# Shaping a minibinder for replication initiator protein A

The target is replication initiator protein A from Streptobacillus, or possibly one domain of it. Its binding site spans helices and loops, with aromatic and aliphatic side chains set among charged ones.

Target sequence: MDILNETFYQVPKSIFRLWVQGKIRDSTFKVYIVFLERYKISKFRDEENRKYFTFTYDSIMKELNIKGRTKISDIIKELLSLKLIEKKGRTRQANRFYISPVDCTNN

Starting binder sequence: SSVRERVEDFAETILRIVEENADEDNEETAKRTAIEEMKDFIRSMEKSGEDLSDEEYNILARLYMKVML

Predicted starting complex, target first:
């Protein structure tokens, strides 16, 4: 039972504060929470053995009932600008995304 | 009550309200209200100088997931 708590990915306190302060939009916060879960369960590793996750716009729109690809693009842009996620991958494969360390998001 | 007990009581209250309003007509309003109540709860704790532990934020994260998903 304790292992469930230790393996559960915690949402960082600083992200909750940004959300409460209105510095992250509600839709962006929702998508970030989903991304944390996908990252936690991901078995994908890149060439440097770093864990990553991936998604399609259609899958996110369907899962979260988000309308429009432009809204997804804006959400991803916001997450990148806040340094909450990283994008890597210039191949023709789906983009690879990483969850950034929390201390890079304070303030 | 302790901070932990206040967080647990808050989470139980919100879940009960959302479940009681699971009807199609009330569901969206209940979820929106629950989200605003979560924000207000966190603001209230910060204003009083109460620093929530990682475990307590984890309870709030699970609440968020149950309400929104």
């Amino acid at each position: 039972m304790d292992i469930l708590n230790e393996t559960f990915y915690q949402v960082p306190k600083s992200i909750f504060r940004l959300w409460v302060q209105g510095k992250i939009r509600d839709s962006t916060f929702k998508v970030y929470i989903v991304f944390l879960e996908r990252y936690k369960i991901s078995k994908f590793r890149d060439e440097e053995n770093r864990k990553y996750f991936t998604f399609t716009y259609d899958s996110i729109m369907k899962e979260l009932n988000i309308k429009g690809r432009t809204k997804i693009s804006d959400i991803i842009k916001e997450l990148l600008s806040l340094k909450l996620i990283e994008k890597k991958g210039r191949t023709r494969q789906a983009n690879r995304f990483y969850i950034s360390p929390v201390d890079c998001t304070n303030n | 009550s302790s901070v932990r007990e206040r967080v647990e009581d808050f989470a139980e209250t919100i879940l009960r309200i959302v479940e009681e309003n699971a009807d199609e007509d009330n569901e969206e309003t209940a979820k929106r209200t629950a989200i605003e109540e979560m924000k207000d709860f966190i603001r209230s704790m910060e204003k009083s100088g109460e620093d929530l532990s990682d475990e307590e934020y984890n309870i709030l994260a699970r609440l968020y997931m149950k309400v929104m998903l």

The 69-residue binder meets this site with its second and third helices. Each trial makes substitutions in the working design, the best binder so far. All structures and outcomes here come from prediction, with nothing measured.

## 1. Asn58 to Phe

Which is predicted to bind more tightly, the Phe58 variant or the starting design? Neither, so Asn58 stays. Asparagine grazes target Tyr9 and Gln10 from helix 3, while phenylalanine rests against Phe8 and Gln10 to no evident benefit.

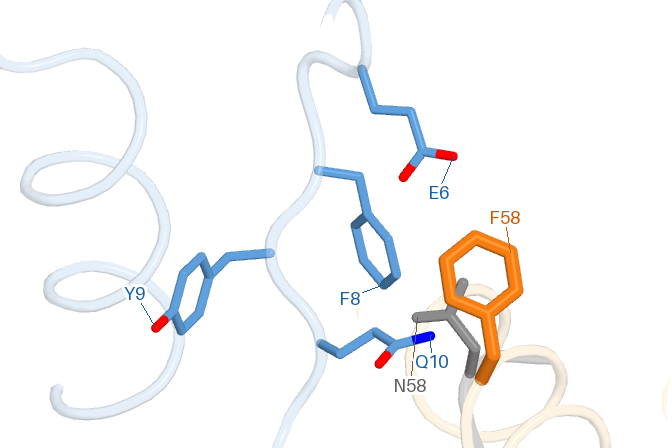
Asn58 to Phe, with the old side chain gray, the new one orange, and target Glu6, Phe8, Tyr9 and Gln10 blue. Dashes in these pictures mark polar contacts in a single prediction; the text counts only contacts that most of the models share.

## 2. Asn58 to Ala and Tyr64 to Phe

Would this pair give a firmer predicted hold? Yes, and it becomes the working design. Ala58 meets target Thr7, while Phe64 keeps tyrosine's contacts with target Trp19, Phe29, Lys30 and Ile33. Shedding a hydroxyl may suit that largely nonpolar pocket, though this trial cannot separate the substitutions. Binder Glu36 also no longer sits near the like charge of target Asp26.

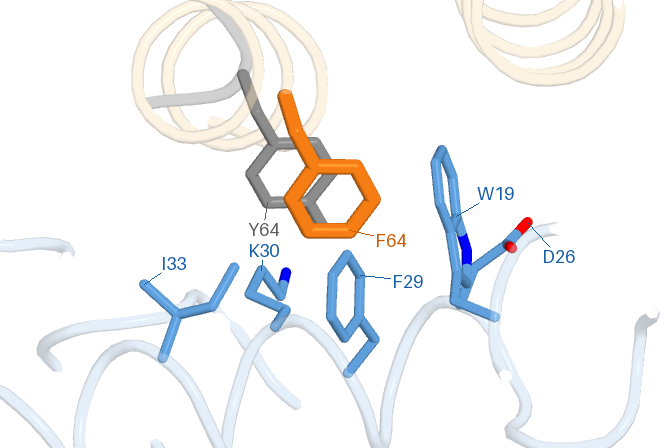
Tyr64 to Phe among target Trp19, Phe29, Lys30 and Ile33.

## 3. Ala58 to Asn

What happens to predicted binding if asparagine returns? Very little, and Ala58 stays. Asn58 trades the contact with target Thr7 for Phe8 and a hydrogen bond to Tyr9's backbone. Since the reversal costs nothing apparent, Phe64 probably accounts for the earlier gain.

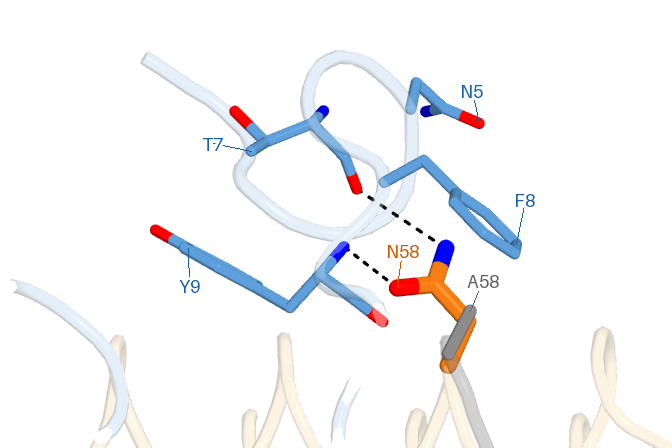
Ala58 to Asn beside target Thr7, Phe8 and Tyr9.

## 4. Met65 to Phe

Is the Phe65 variant a stronger or weaker predicted binder? Far weaker. Met65, on helix 3, fits against target Tyr9, Lys30 and Ile33. Phenylalanine keeps only Ile33 and adds Val34, suggesting that a rigid ring cannot follow the surface as flexible methionine does.

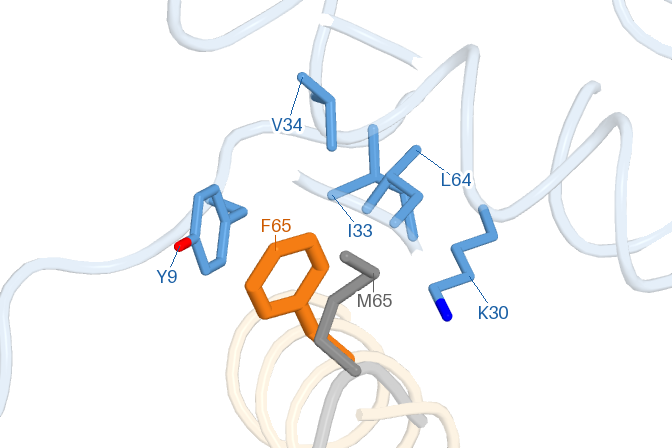
Met65 to Phe among target Tyr9, Lys30, Ile33 and Val34.

## 5. Arg62 to Met

Between the Met62 variant and the working design, which is modelled as tighter? They look equivalent. Arg62 lies against target Ile3 and Tyr9 and hydrogen-bonds to Ile3's backbone. Methionine touches Ile3 and Glu6 without that bond, which therefore seems dispensable.

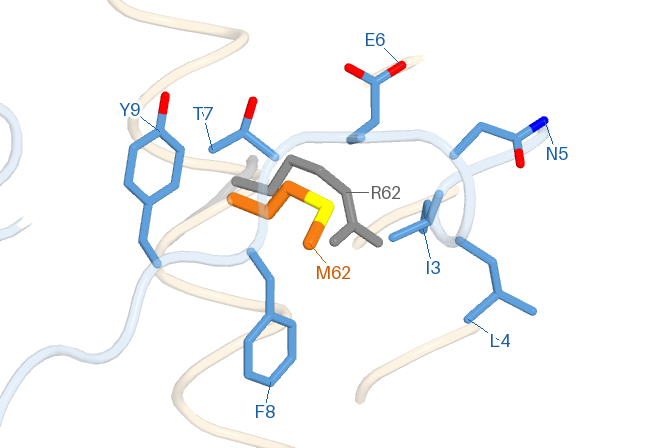
Arg62 to Met near target Ile3, Glu6 and Tyr9.

## 6. Glu12 to Arg

Would Arg12 strengthen the computed grip? No, it stays about as firm. Glu12, on helix 1, has no consistent target contact, and arginine only brushes target Leu4, so the charge reversal is probably too peripheral to matter.

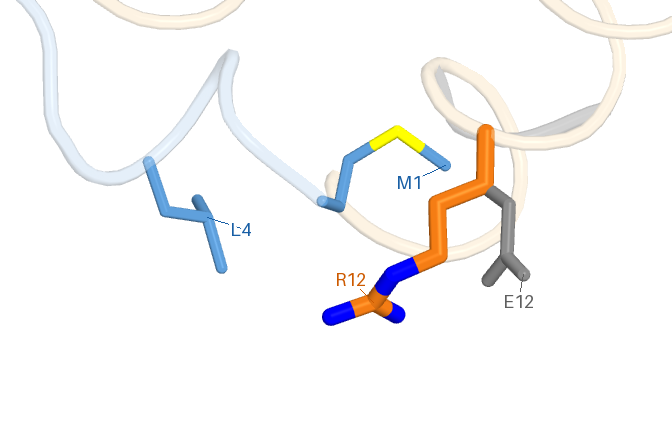
Glu12 to Arg with target Met1 and Leu4.

## 7. Ala61 to Met and Met68 to Tyr

What do these larger side chains do to predicted binding? They weaken it. Ala61 touches target Phe16, and methionine adds Tyr9, Val11 and Ile33. Tyr68 keeps methionine's contacts with target Asp26 and Lys30 and adds Ser27. However, binder Leu60 loses target Phe16, so extra bulk at either position may disturb how helix 3 sits.

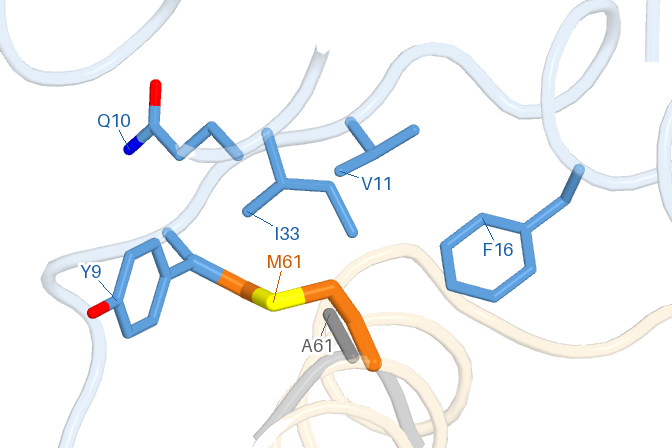
Ala61 to Met among target Tyr9, Val11, Phe16 and Ile33.

## 8. Lys66 to His

Is the His66 variant expected to be stronger or weaker? Neither. Lys66 only skims target Asp2, and histidine finds no regular partner, so there appears to be little to lose.

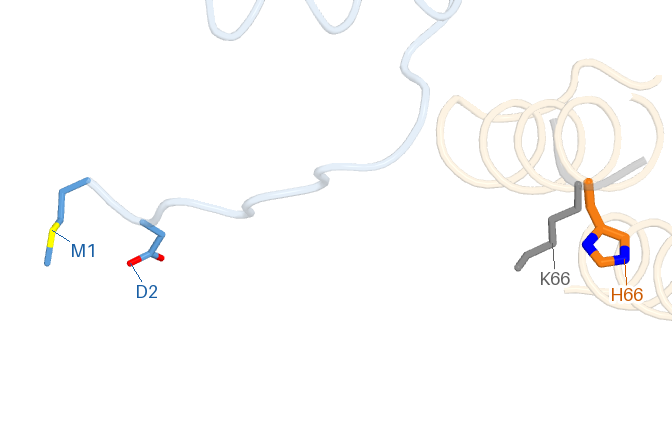
Lys66 to His with target Met1 and Asp2.

## 9. Lys39 to Leu and Ala58 to Asn

Which has the tighter predicted hold, this variant or the working design? The working design, by far. Lys39, on helix 2, lies across target Trp19 and Val20 and forms a salt bridge with Asp26. Leucine keeps the packing but loses the bridge, and binder Arg43 stops packing against Val20. Asn58 swaps target Thr7 for Gln10 and Val11's backbone, but is harmless alone, making Leu39 the likely cause.

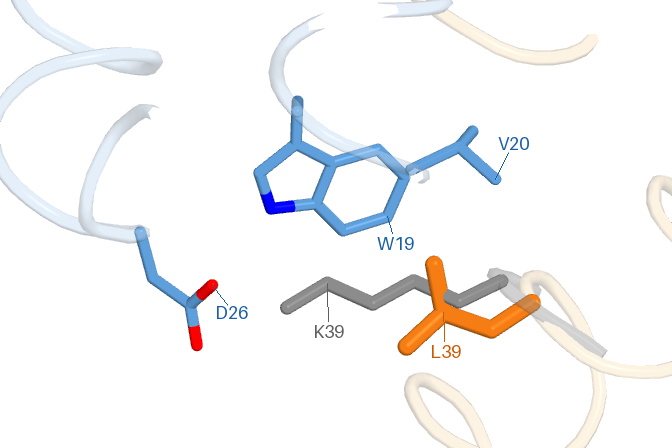
Lys39 to Leu beside target Trp19, Val20 and Asp26.

## 10. Arg62 to Ala

Would trimming Arg62 to alanine tighten modelled binding? No, it is much as before. Alanine still touches target Ile3 and Tyr9, without the backbone hydrogen bond. New contacts, including binder Leu63 with target Ile3, may compensate.

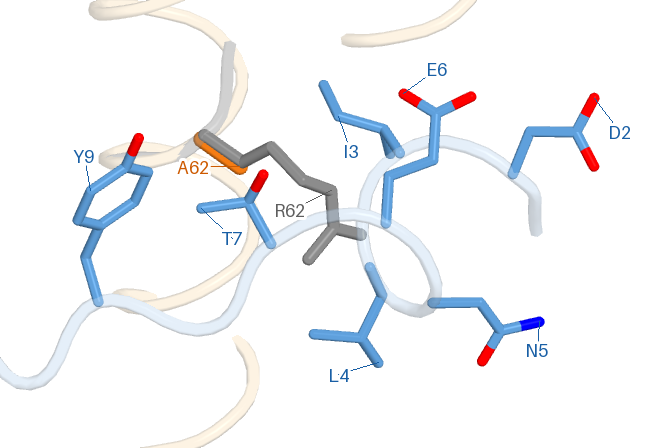
Arg62 to Ala near target Ile3 and Tyr9.

## 11. Arg43 to Lys and Arg62 to Met

How does predicted binding respond to replacing both arginines? It is roughly unchanged. Lys43 still meets target Val20, and Met62 keeps target Ile3 but not Tyr9. Both lose arginine's hydrogen bond to the target backbone, so neither bond looks essential.

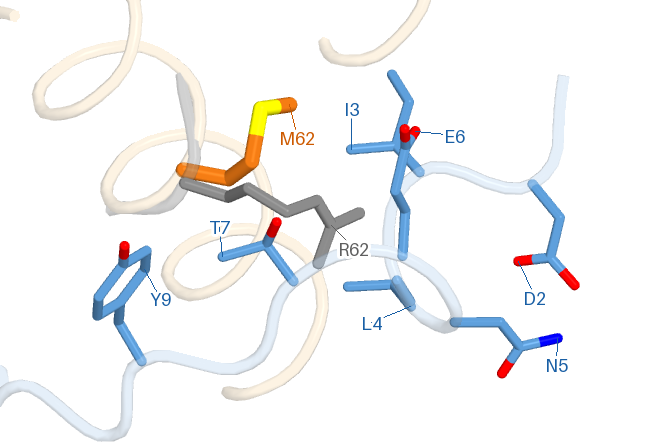
Arg62 to Met alongside target Ile3, Glu6 and Tyr9.

## 12. Glu46 to Val and Met65 to Arg

Does this pair make a stronger or weaker predicted binder? A far weaker one, which cannot be placed reliably on the target, so its contacts are unknown. Valine cannot form Glu46's salt bridge with target Arg17, and arginine brings positive charge to where Met65 meets target Tyr9, Lys30 and Ile33. Either could be responsible.

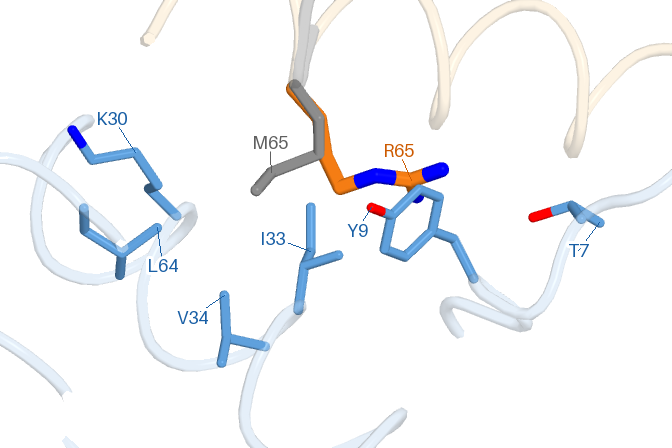
Met65 to Arg, laid onto the earlier design's pose, with target Tyr9, Lys30 and Ile33.

## 13. Lys39 to His and Arg62 to His

Which is computed to bind better, the double histidine variant or the working design? The working design, by a wide margin. His39 keeps target Trp19 and Val20 but loses the Asp26 salt bridge, His62 retains only target Ile3, and binder Met68 loses its packing against target Lys30. Since position 62 tolerates other replacements, the missing bridge is again the likelier explanation.

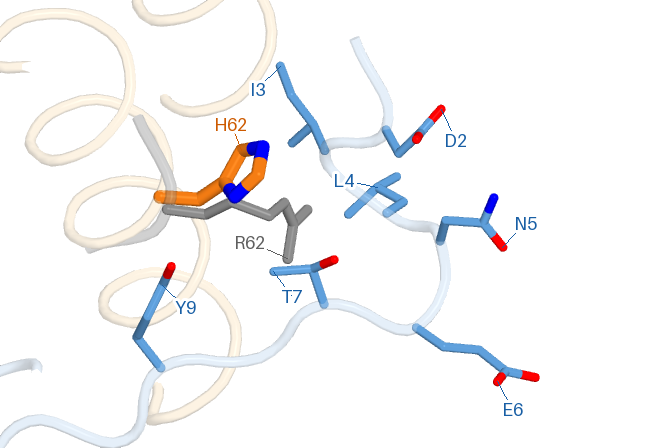
Arg62 to His near target Ile3 and Tyr9.

## 14. Leu69 to Gln

Would glutamine at the binder's tail give a firmer predicted hold? Yes, and this becomes the working design. Leu69 has no consistent contact by this stage, Gln69 only grazes target Lys30, and binder Leu63 picks up target Ile3. A polar residue may suit an exposed end, but the contacts do not clearly explain the gain.

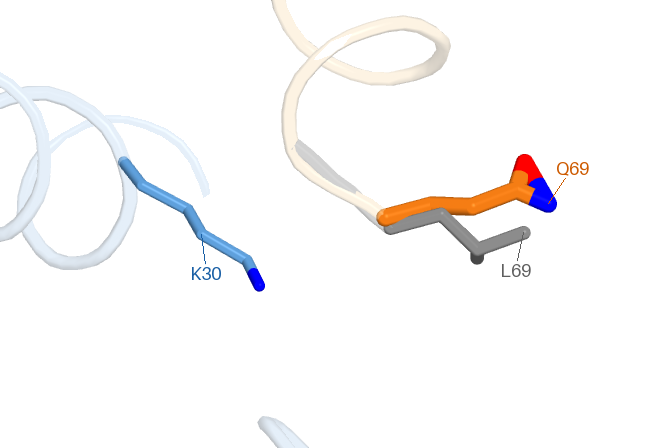
Leu69 to Gln beside target Lys30.

## 15. Glu12 to Arg and Lys66 to Arg

What happens to modelled binding with these two arginines? Nothing much. Arg12 again just brushes target Leu4. Lys66 now forms a salt bridge with target Glu6, and arginine, carrying the same charge, preserves it.

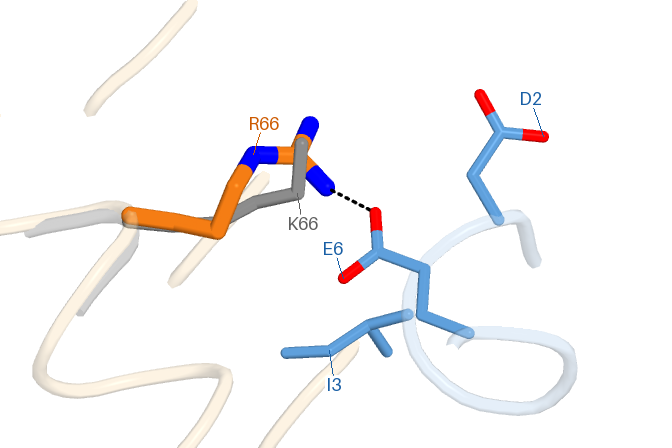
Lys66 to Arg with target Asp2, Ile3 and Glu6.

## 16. Leu52 to Asn and Phe64 to Ser

Is this variant predicted to be stronger or weaker? Far weaker. Loop residue 52 keeps its backbone hydrogen bond to target Lys13, although binder Asp54 loses its salt bridge there. Small, polar Ser64 hardly reaches target Trp19 and Phe29 and loses Lys30 and Ile33. Emptying that pocket is the likelier cause, but neither substitution is tested alone.

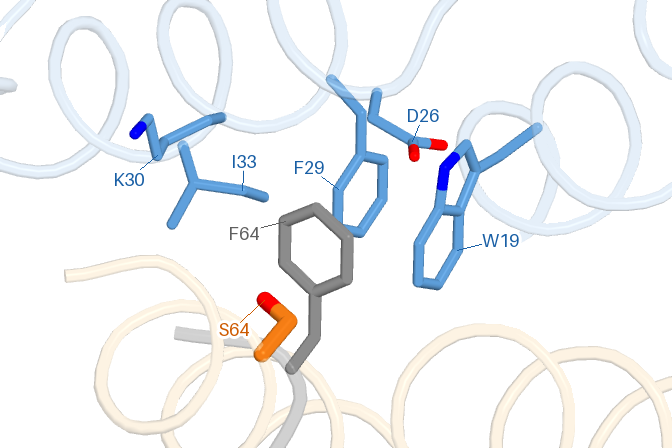
Phe64 to Ser among target Trp19, Phe29, Lys30 and Ile33.

## 17. Glu12 to Arg and Glu46 to Asp

Does prediction favor this variant or the working design? They look alike. Arg12 skims target Leu4, while the shorter Asp46 reduces the salt bridge with target Arg17 to a glancing contact. The full bridge seems unnecessary, at least while the negative charge remains.

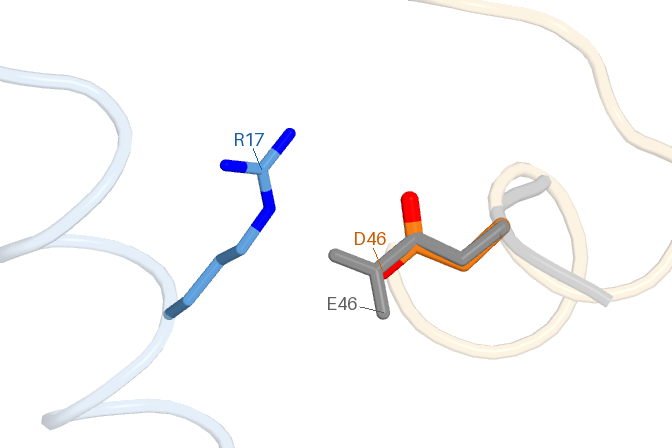
Glu46 to Asp beside target Arg17.

## 18. Glu12 to Arg

Would Arg12 alone improve the predicted hold now that Gln69 is present? No, it is about as firm, and Glu12 stays. Once more, a residue with no regular contact gives way to one that scarcely reaches target Leu4.

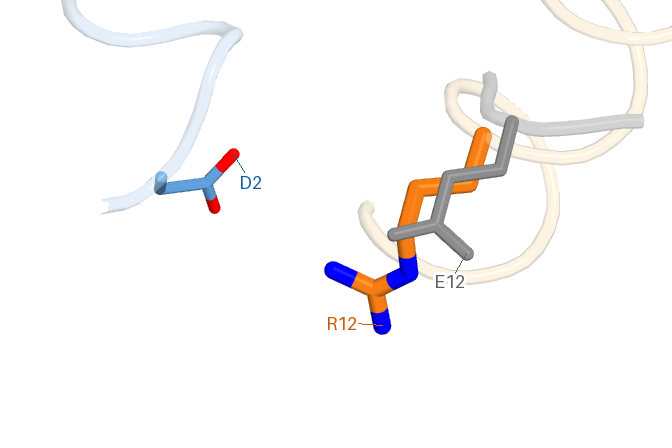
Glu12 to Arg with target Asp2.

## What this target wants

The best design carries Asn58 to Ala, Tyr64 to Phe and Leu69 to Gln. It is predicted to bind far better than the start, with a confidently modelled interface.

Final binder sequence: SSVRERVEDFAETILRIVEENADEDNEETAKRTAIEEMKDFIRSMEKSGEDLSDEEYAILARLFMKVMQ

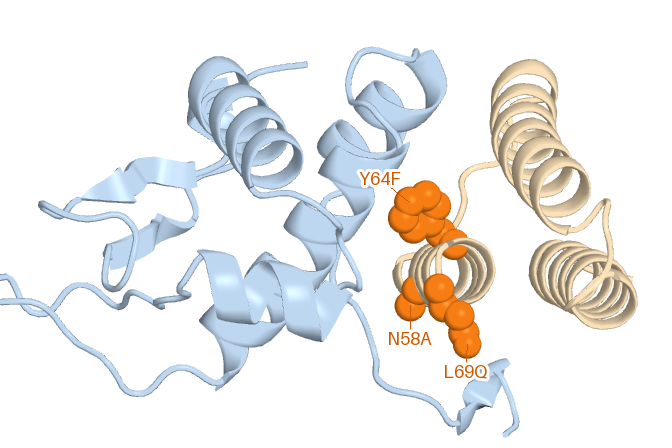
The final complex, with the target pale blue, the binder pale orange and side chains that differ from the start as orange spheres.

The predictions favor a closely fitted nonpolar core on binder helix 3. Position 64 does best with phenylalanine against target Trp19, Phe29, Lys30 and Ile33, and position 65 with flexible methionine. Binder Ile42, Tyr57, Leu60 and Ala61 cover target Phe16. On helix 2, lysine at 39 appears to supply both a hydrocarbon stem for target Trp19 and Val20 and a charge for Asp26.

Binder positions 12, 58, 62 and 66 are more forgiving, position 46 accepts either acid, and the tail favors glutamine over leucine. The predictions argue against losing the charge at 39 or putting a ring at 65. Less certainly, since these substitutions come in pairs, they also discourage a small polar residue at 64, valine at 46 with arginine at 65, and enlarging 61 and 68 together.